Q: The target is an Agenet domain-containing protein from fabids: MRFLKNQKVEVCSKEEGFAGSFYEATILNPLYINGNEVFYKVEYKNLLEENETEPLVENVPQNEIRPLPPPLSNESGFSVNELVDVFANDGWWFGRITGKRGSYFSVYFPTTCDHIEYHVSLLRPHQDWVEQKWISYK

The starting minibinder is: MSELSKEEVREFLEDLEKNDPDFSELAERLRRRRYSRKALAKLLSEFLKGREIPAEVLAEFFKEIGFPGFGVADFEEIYEEL

Predicted starting complex, target first:
Amino acid sequence: MRFLKNQKVEVCSKEEGFAGSFYEATILNPLYINGNEVFYKVEYKNLLEENETEPLVENVPQNEIRPLPPPLSNESGFSVNELVDVFANDGWWFGRITGKRGSYFSVYFPTTCDHIEYHVSLLRPHQDWVEQKWISYK
Amino acid sequence: MSELSKEEVREFLEDLEKNDPDFSELAERLRRRRYSRKALAKLLSEFLKGREIPAEVLAEFFKEIGFPGFGVADFEEIYEEL
Repeated sequence: MRFLKNQKVEVCSKEEGFAGSFYEATILNPLYINGNEVFYKVEYKNLLEENETEPLVENVPQNEIRPLPPPLSNESGFSVNELVDVFANDGWWFGRITGKRGSYFSVYFPTTCDHIEYHVSLLRPHQDWVEQKWISYK
Repeated sequence: MSELSKEEVREFLEDLEKNDPDFSELAERLRRRRYSRKALAKLLSEFLKGREIPAEVLAEFFKEIGFPGFGVADFEEIYEEL
């Protein structure tokens, strides 16, 4: 699948500390390496360069990029064991709901094997992008 | 091998935030700003050089500020690369 210039996407980095995260970015241009591997130069919406004044721009392999997920309604709320993404550190982080306390949910993160409590406004239903199709678990 | 209890980790972190002005400044920067992986790794490496803060304490701090990406194993790896 090809991504277009100015298309909004999410980057799912495989770097340590970012596993299980999805960060919104915009496609700047494709980069072809040795004819077989495709990278895209992307500009992140919320991550900054080391100078802390300019948006981060980097080259990301195509297999770490997905389209923006379609919005899903959360009118039915969230249940224990439901798969979610949590908005934290200006990105989305995959986890599983393990408890509820009013408008707050305890979320287990498999990447750190720990739980953190978040307000429901920071949650979205988790979706996977597999073989150019969205899979919903709701 | 001696591991800190949850209470000991909490006390260590509270002492750092209260009594270590360099950690206090780091904590304020992390609460207000979001960093790329590279920028955060560089900041942490520079701050942790010559210090012996337990990885469990650092992981608890990141949990407190709501940053789910760093656990004990991640900080242990940062220390190994110093």

A: Every structure and binding outcome here comes from a computer model of the interface, not from measurement.

Q: The first step is F67Y. The binder's loop residue Phe67 rests against the target's Asn89 and Trp93. Would the complex be more or less stable?

A: Less stable, by prediction. No reliable binding arrangement emerges, but the added hydroxyl may suit the surface around Trp93 poorly. The starting design remains the template, the best so far.

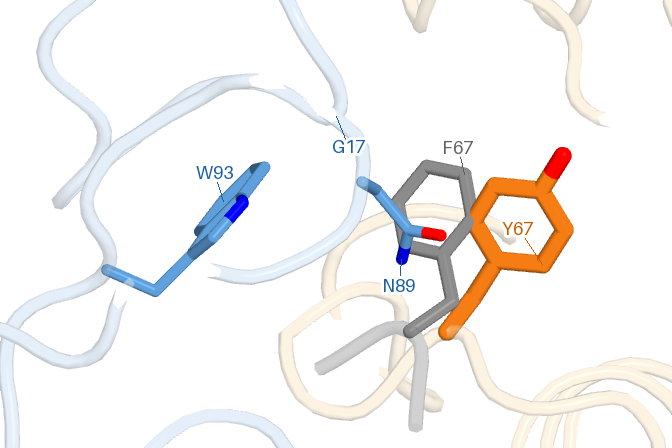
F67Y near target Asn89 and Trp93, with the old side chain gray, the new one orange and target residues blue. The close-ups each come from a single predicted structure, whose polar contacts are dashed; the text follows the consensus of the predictions, so the two can differ.

Q: In binder helix 4, Lys63 touches target Ile116 and forms a salt bridge with Asp114. Hypothetically, would K63S make binding worse or better?

A: Worse, the model predicts, so Lys63 stays. The variant's placement is uncertain, but a short, neutral serine cannot supply that charge pair, which probably matters.

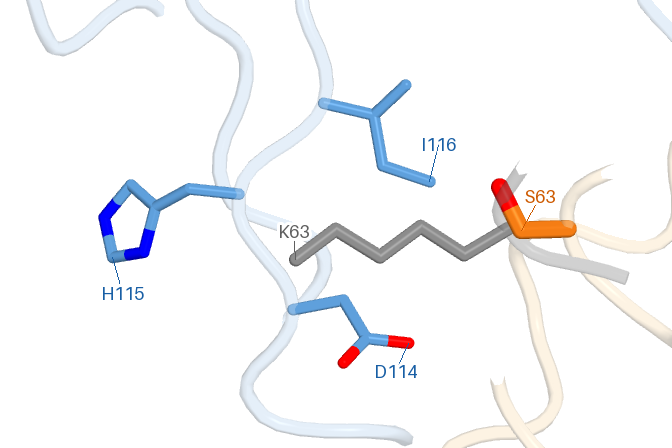
K63S beside target Asp114, His115 and Ile116.

Q: Binder Arg29, in helix 2, pairs with target Glu52, while binder loop residue Gly71 grazes target Thr112. Statement: R29L with G71K would impair recognition. True?

A: True, predicted recognition suffers, and neither change is kept. There is no dependable structure. Losing the salt bridge or the flexible glycine could be responsible.

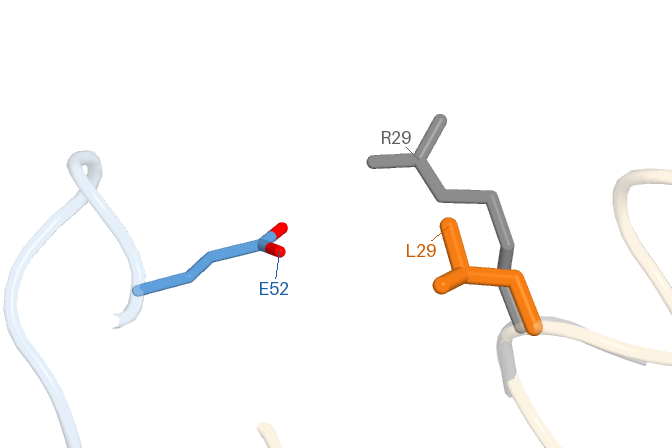
R29L overlaid on the template's pose, near target Glu52.

Q: Next come E28R, Y35F, K42E and E77K. In the binder, Glu28 has no steady partner, Tyr35 hydrogen-bonds to target Glu52, Lys42 pairs with target Glu50, and Glu77 lies near target Glu16. Would this variant lose grip?

A: Yes, its modelled grip loosens, and the template stands. The new contacts are unresolved. Placing an acid opposite Glu50 is a plausible cost, though no change is isolated.

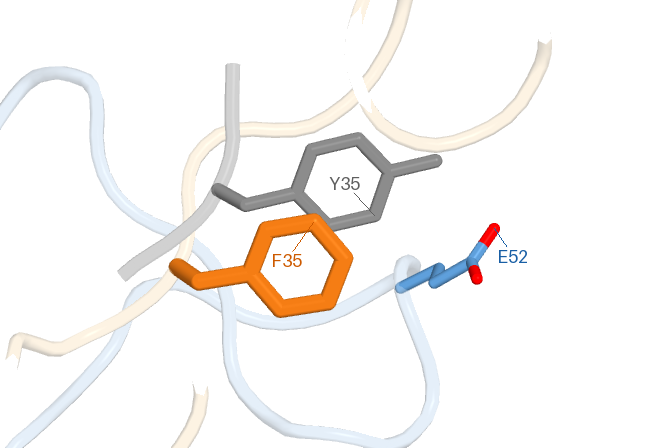
Y35F beside target Glu52.

Q: Binder Leu30, in helix 2, has no lasting target contact. Does L30I weaken the interaction?

A: No, the computed interaction tightens, and this becomes the template. Ile30 also lacks steady contact. Elsewhere, binder Tyr35 gains a backbone hydrogen bond to target Asn89, binder Asp74 no longer sits near the like-charged target Glu16, and binder Arg34 and Arg37 lose some packing. The benefit may be indirect, through altered helix packing.

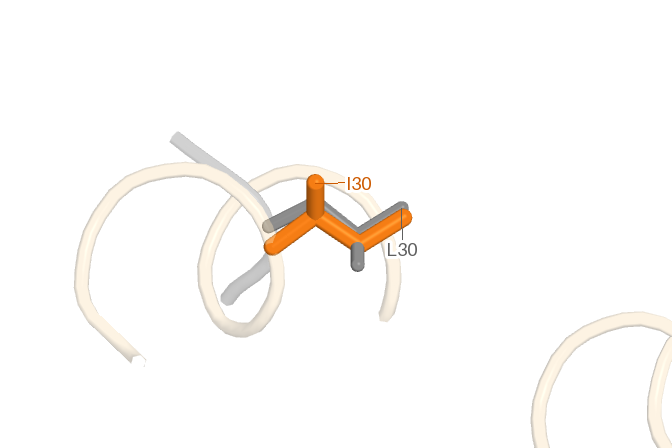
L30I, with no target residue close enough to draw.

Q: Consider R29E, R37E, F67R and P68G. Binder Arg29 pairs with target Glu52, and binder Arg37 meets target Gly17 and Phe18. The binder's Phe67 and Pro68 together cover target Ala88, Asn89, Trp93 and Phe109. Would the complex be more or less stable?

A: Far less stable in the prediction, so all are dropped. No convincing complex forms. Reversing charges while disrupting a largely nonpolar patch probably hurts, but the effects cannot be separated.

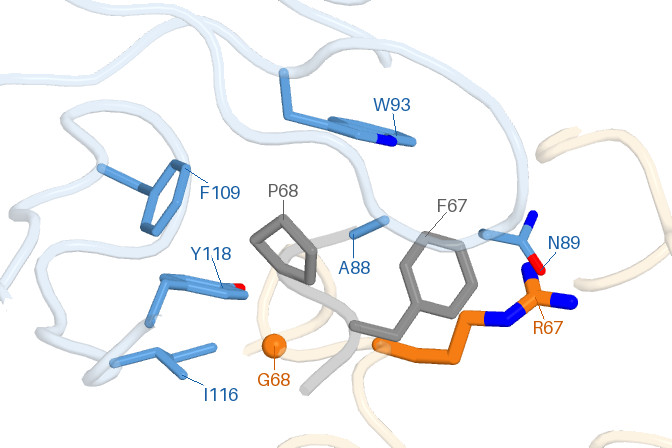
F67R and P68G overlaid on the template's pose, near target Ala88, Asn89, Trp93 and Phe109.

Q: Arg37, in binder helix 3, lies against target Gly17 and Phe18 and hydrogen-bonds to the Gly17 backbone. Would R37S alone make binding worse or better?

A: Predicted binding is much worse, so Arg37 stays. The model cannot place the variant reliably. Serine likely lacks the reach to engage that target loop.

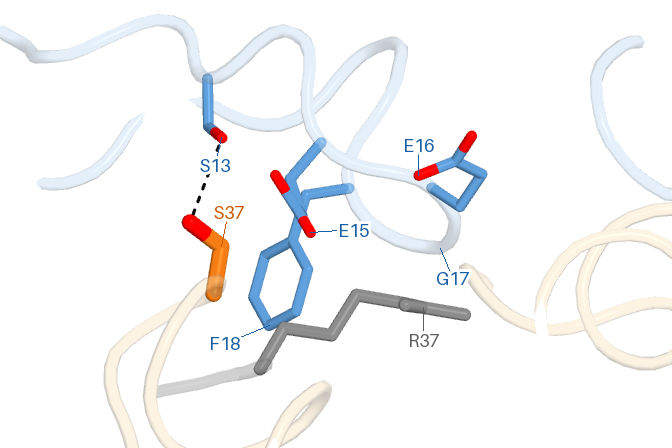
R37S near target Glu16, Gly17 and Phe18.

Q: R37Q replaces the same arginine, and F70Y alters a binder loop residue that brushes target Thr112. Statement: together they would impair recognition. True?

A: True, computed recognition falls sharply, and both are discarded. The binding geometry is unclear. Glutamine may be too short to replace arginine, though the tyrosine could contribute too.

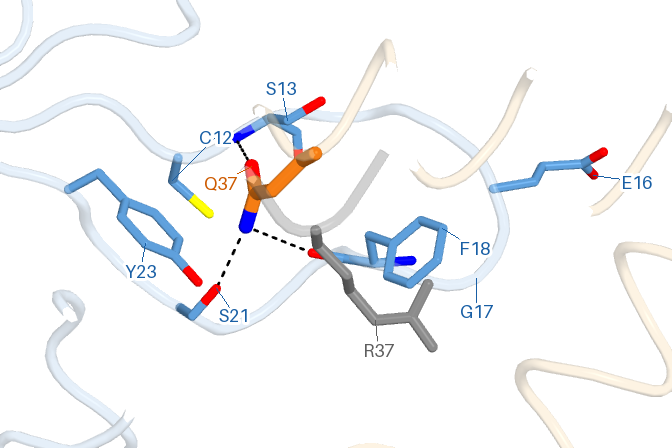
R37Q near target Glu16, Gly17 and Phe18.

Q: Binder Phe67 still sits against target Asn89 and Trp93. If the F67H variant were made, would it lose grip?

A: Yes, its grip is expected to loosen greatly, so Phe67 remains. No trustworthy contacts emerge, but histidine and tyrosine both suggest that this site prefers a nonpolar ring.

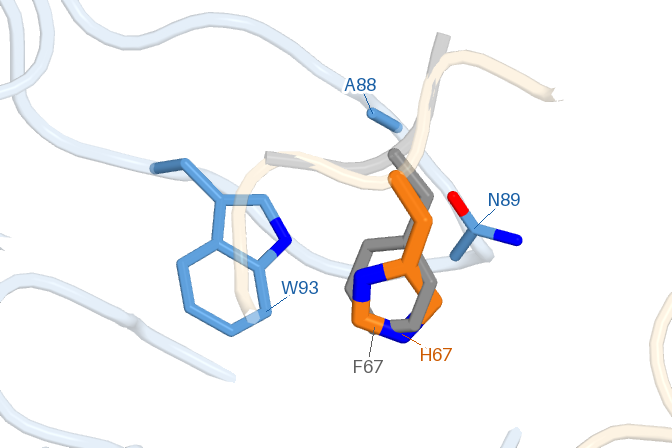
F67H beside target Ala88, Asn89 and Trp93.

Q: The binder's loop residue Gly66 hydrogen-bonds through its backbone to target Tyr118. Does G66K weaken the interaction?

A: No, the predicted interaction tightens, and G66K joins the template. Lys66 keeps that bond, lies along target Ile116 and Tyr118, and hydrogen-bonds to the backbone of target Glu117. Its long side chain apparently more than compensates for binder Lys63 losing contact with target His115 and Ile116.

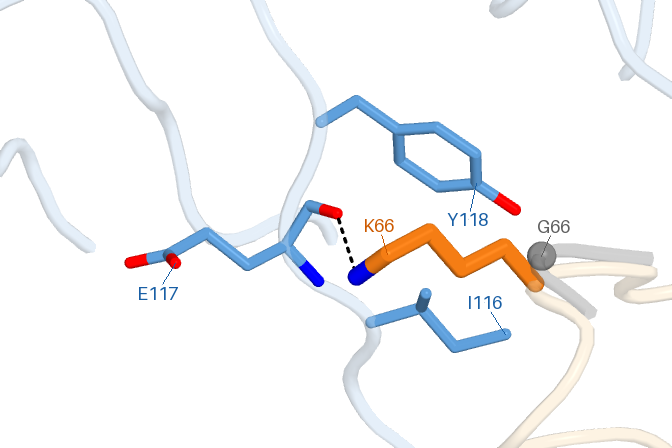
G66K beside target Ile116, Glu117 and Tyr118.

Q: Ala39, in binder helix 3, has no regular target partner. With A39R, would the complex be more or less stable?

A: About equally stable, as modelled, so the template is unchanged. Arg39 forms a salt bridge with target Glu50, but binder Lys42 loses its own, suggesting an even trade.

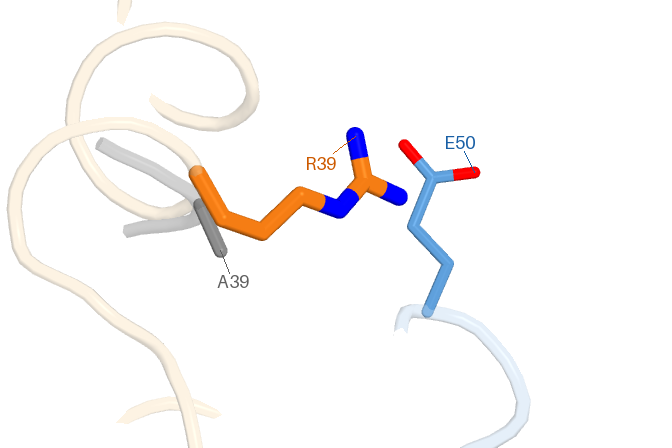
A39R beside target Glu50.

Q: Now take R32E, R33G, A39R and D74Q. In the binder, Arg32 pairs with target Glu52, Arg33 touches target Asn89, Ala39 is unengaged, and Asp74 in helix 5 skims target Thr112. Would binding be worse or better?

A: Better, by prediction, and all enter the template. Gln74 hydrogen-bonds to the backbone of target Thr111, and binder Arg39 and Lys38 pair with target Glu50 and Glu15, respectively. Binder Glu32 and Gly33 make little or no contact. A39R alone is neutral, so the gain probably needs another change, perhaps the glutamine with its hydrogen-donating amide.

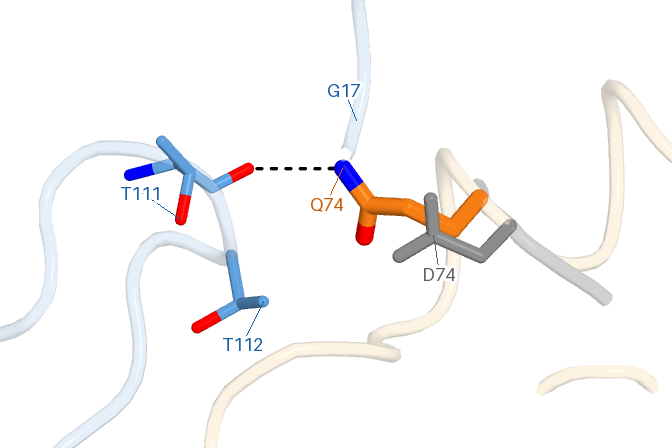
D74Q near target Gly17, Thr111 and Thr112.

Q: The next step combines Y35F, R39S, K66G and F70L. Binder Tyr35 bonds to target Glu52, Arg39 pairs with target Glu50, Lys66 lines target Ile116 to Tyr118, and Phe70 grazes target Thr112. Statement: recognition would be impaired. True?

A: True, and severely so in the model, so none is kept. No clear docking results. Removing several polar bonds and the helpful lysine together is a likely cause.

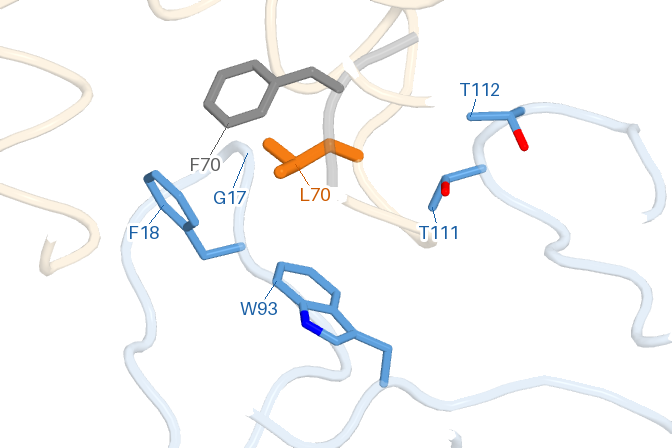
F70L near target Phe18, Trp93 and Thr112.

Q: Binder Leu48, in helix 3, makes no consistent target contact. Would an L48M variant lose grip?

A: No, its computed grip stays about the same, and the template keeps leucine. Methionine is similarly unengaged. Binder Gln74 gains a hydrogen bond to target Glu16 while binder Lys38 loses its bridge to target Glu15, perhaps cancelling out.

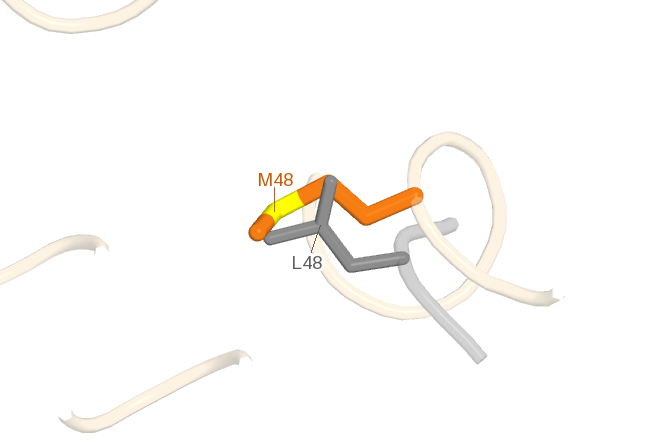
L48M, with no target residue near enough to show.

Q: Glu77, in binder helix 5, only just reaches target Glu16. Does E77K weaken the interaction?

A: No, the predicted interaction is essentially unaffected, and Glu77 stays. Lysine also hardly meets Glu16, probably too little for its charge to help. Contacts shift elsewhere without net benefit.

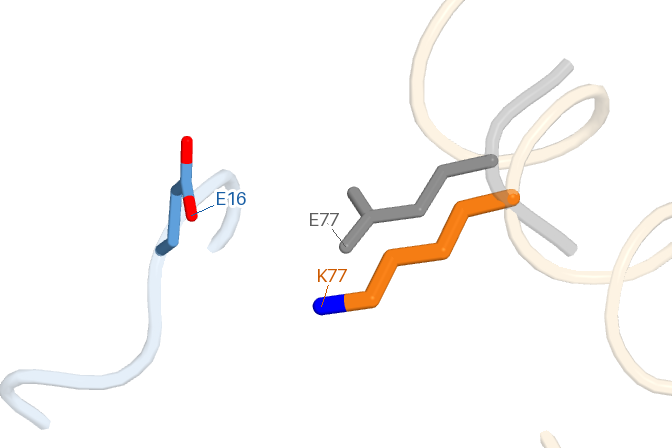
E77K near target Glu16.

Q: Neither Ser24 in binder helix 2 nor Ala41 in helix 3 steadily touches the target. With S24V and A41K, would the complex be more or less stable?

A: About equally stable, the model suggests, so neither is adopted. Val24 remains unengaged and Lys41 merely brushes target Glu15. Some contacts disappear elsewhere, so contacts alone do not explain the tie.

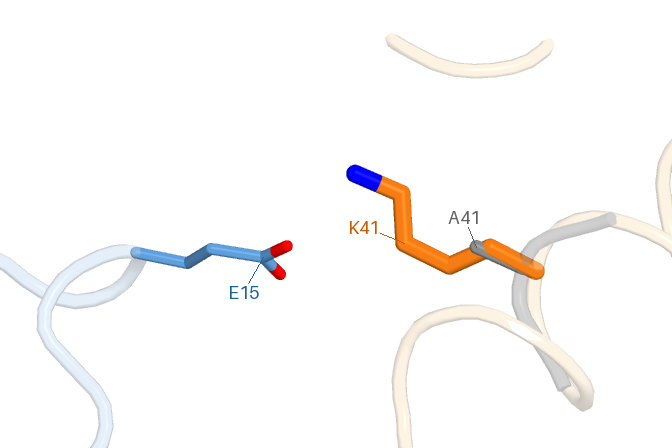
A41K near target Glu15.

Q: Binder loop residue Tyr35 rests on and hydrogen-bonds to target Glu52, while Phe47 in binder helix 3 has no steady partner. Would Y35K with F47Y make binding worse or better?

A: Predicted binding is better, and both join the template. Lys35 forms a salt bridge with Glu52, Tyr47 stays unengaged, and binder Arg34 gains a backbone hydrogen bond to target Asp90. Against that, binder Glu32 now sits near the like-charged Glu52, and binder Lys38 loses its bridge. The new charge pair may drive the gain, but it is not isolated.

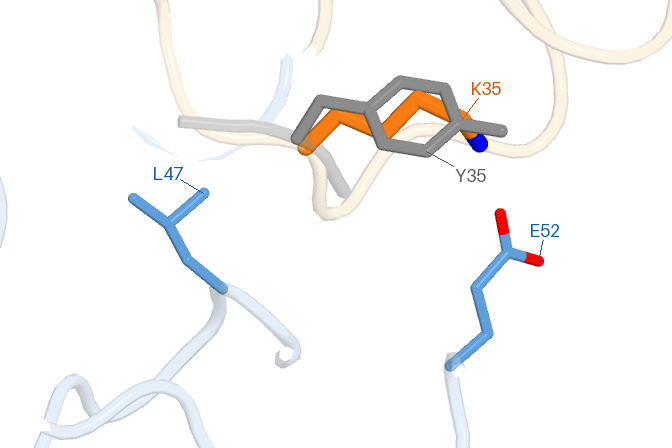
Y35K beside target Leu47 and Glu52.

Q: Binder Lys35 now pairs with target Glu52, and binder Phe70 still skims target Thr112. Statement: K35R with F70S would impair recognition. True?

A: True, modelled recognition is greatly impaired, and the template stands. No reliable structure shows why. Arginine keeps the charge, so suspicion falls on losing Phe70, which may support its loop, although it is never changed alone.

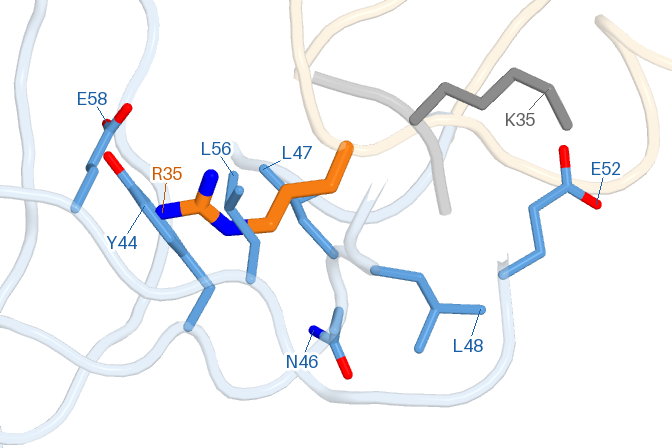
K35R overlaid on the template's pose, near target Asn46, Leu47, Leu48 and Glu52.

Q: Which design is best overall?

A: It carries L30I, R32E, R33G, Y35K, A39R, F47Y, G66K and D74Q, has a confidently modelled interface, and is predicted to bind far better than the start: MSELSKEEVREFLEDLEKNDPDFSELAERIREGRKSRKRLAKLLSEYLKGREIPAEVLAEFFKEIKFPGFGVAQFEEIYEEL

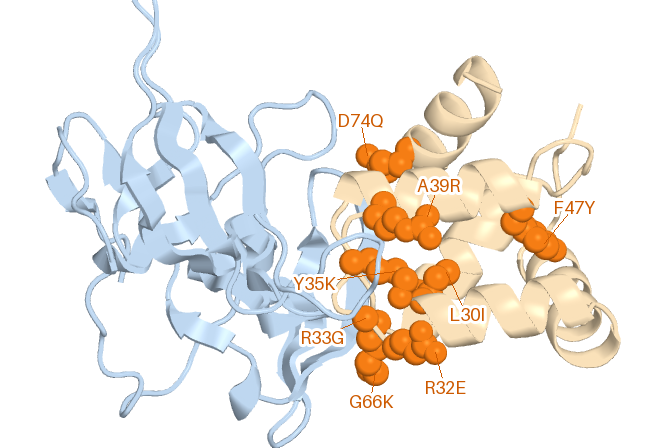
The final complex, with the target pale blue, the binder pale orange and side chains that differ from the start as orange spheres.

Q: What does this target want from a binder?

A: The predictions favor a nonpolar binder loop, with Phe67 against target Asn89 and Pro68 on target Ala88, Trp93 and Phe109. They favor long side chains at binder Lys66, along target Ile116 to Tyr118, and binder Arg37, against target Phe18. The best design also faces target Glu52 with Arg29 and Lys35, target Glu50 with Arg39 and Lys42, and the target Thr111 backbone with Gln74, though their individual value is less certain.

The predictions argue against polar rings at binder position 67 and serine at 37 or 63, and more tentatively against replacing Phe70. Extra positive charge that only grazes the target brings no expected gain.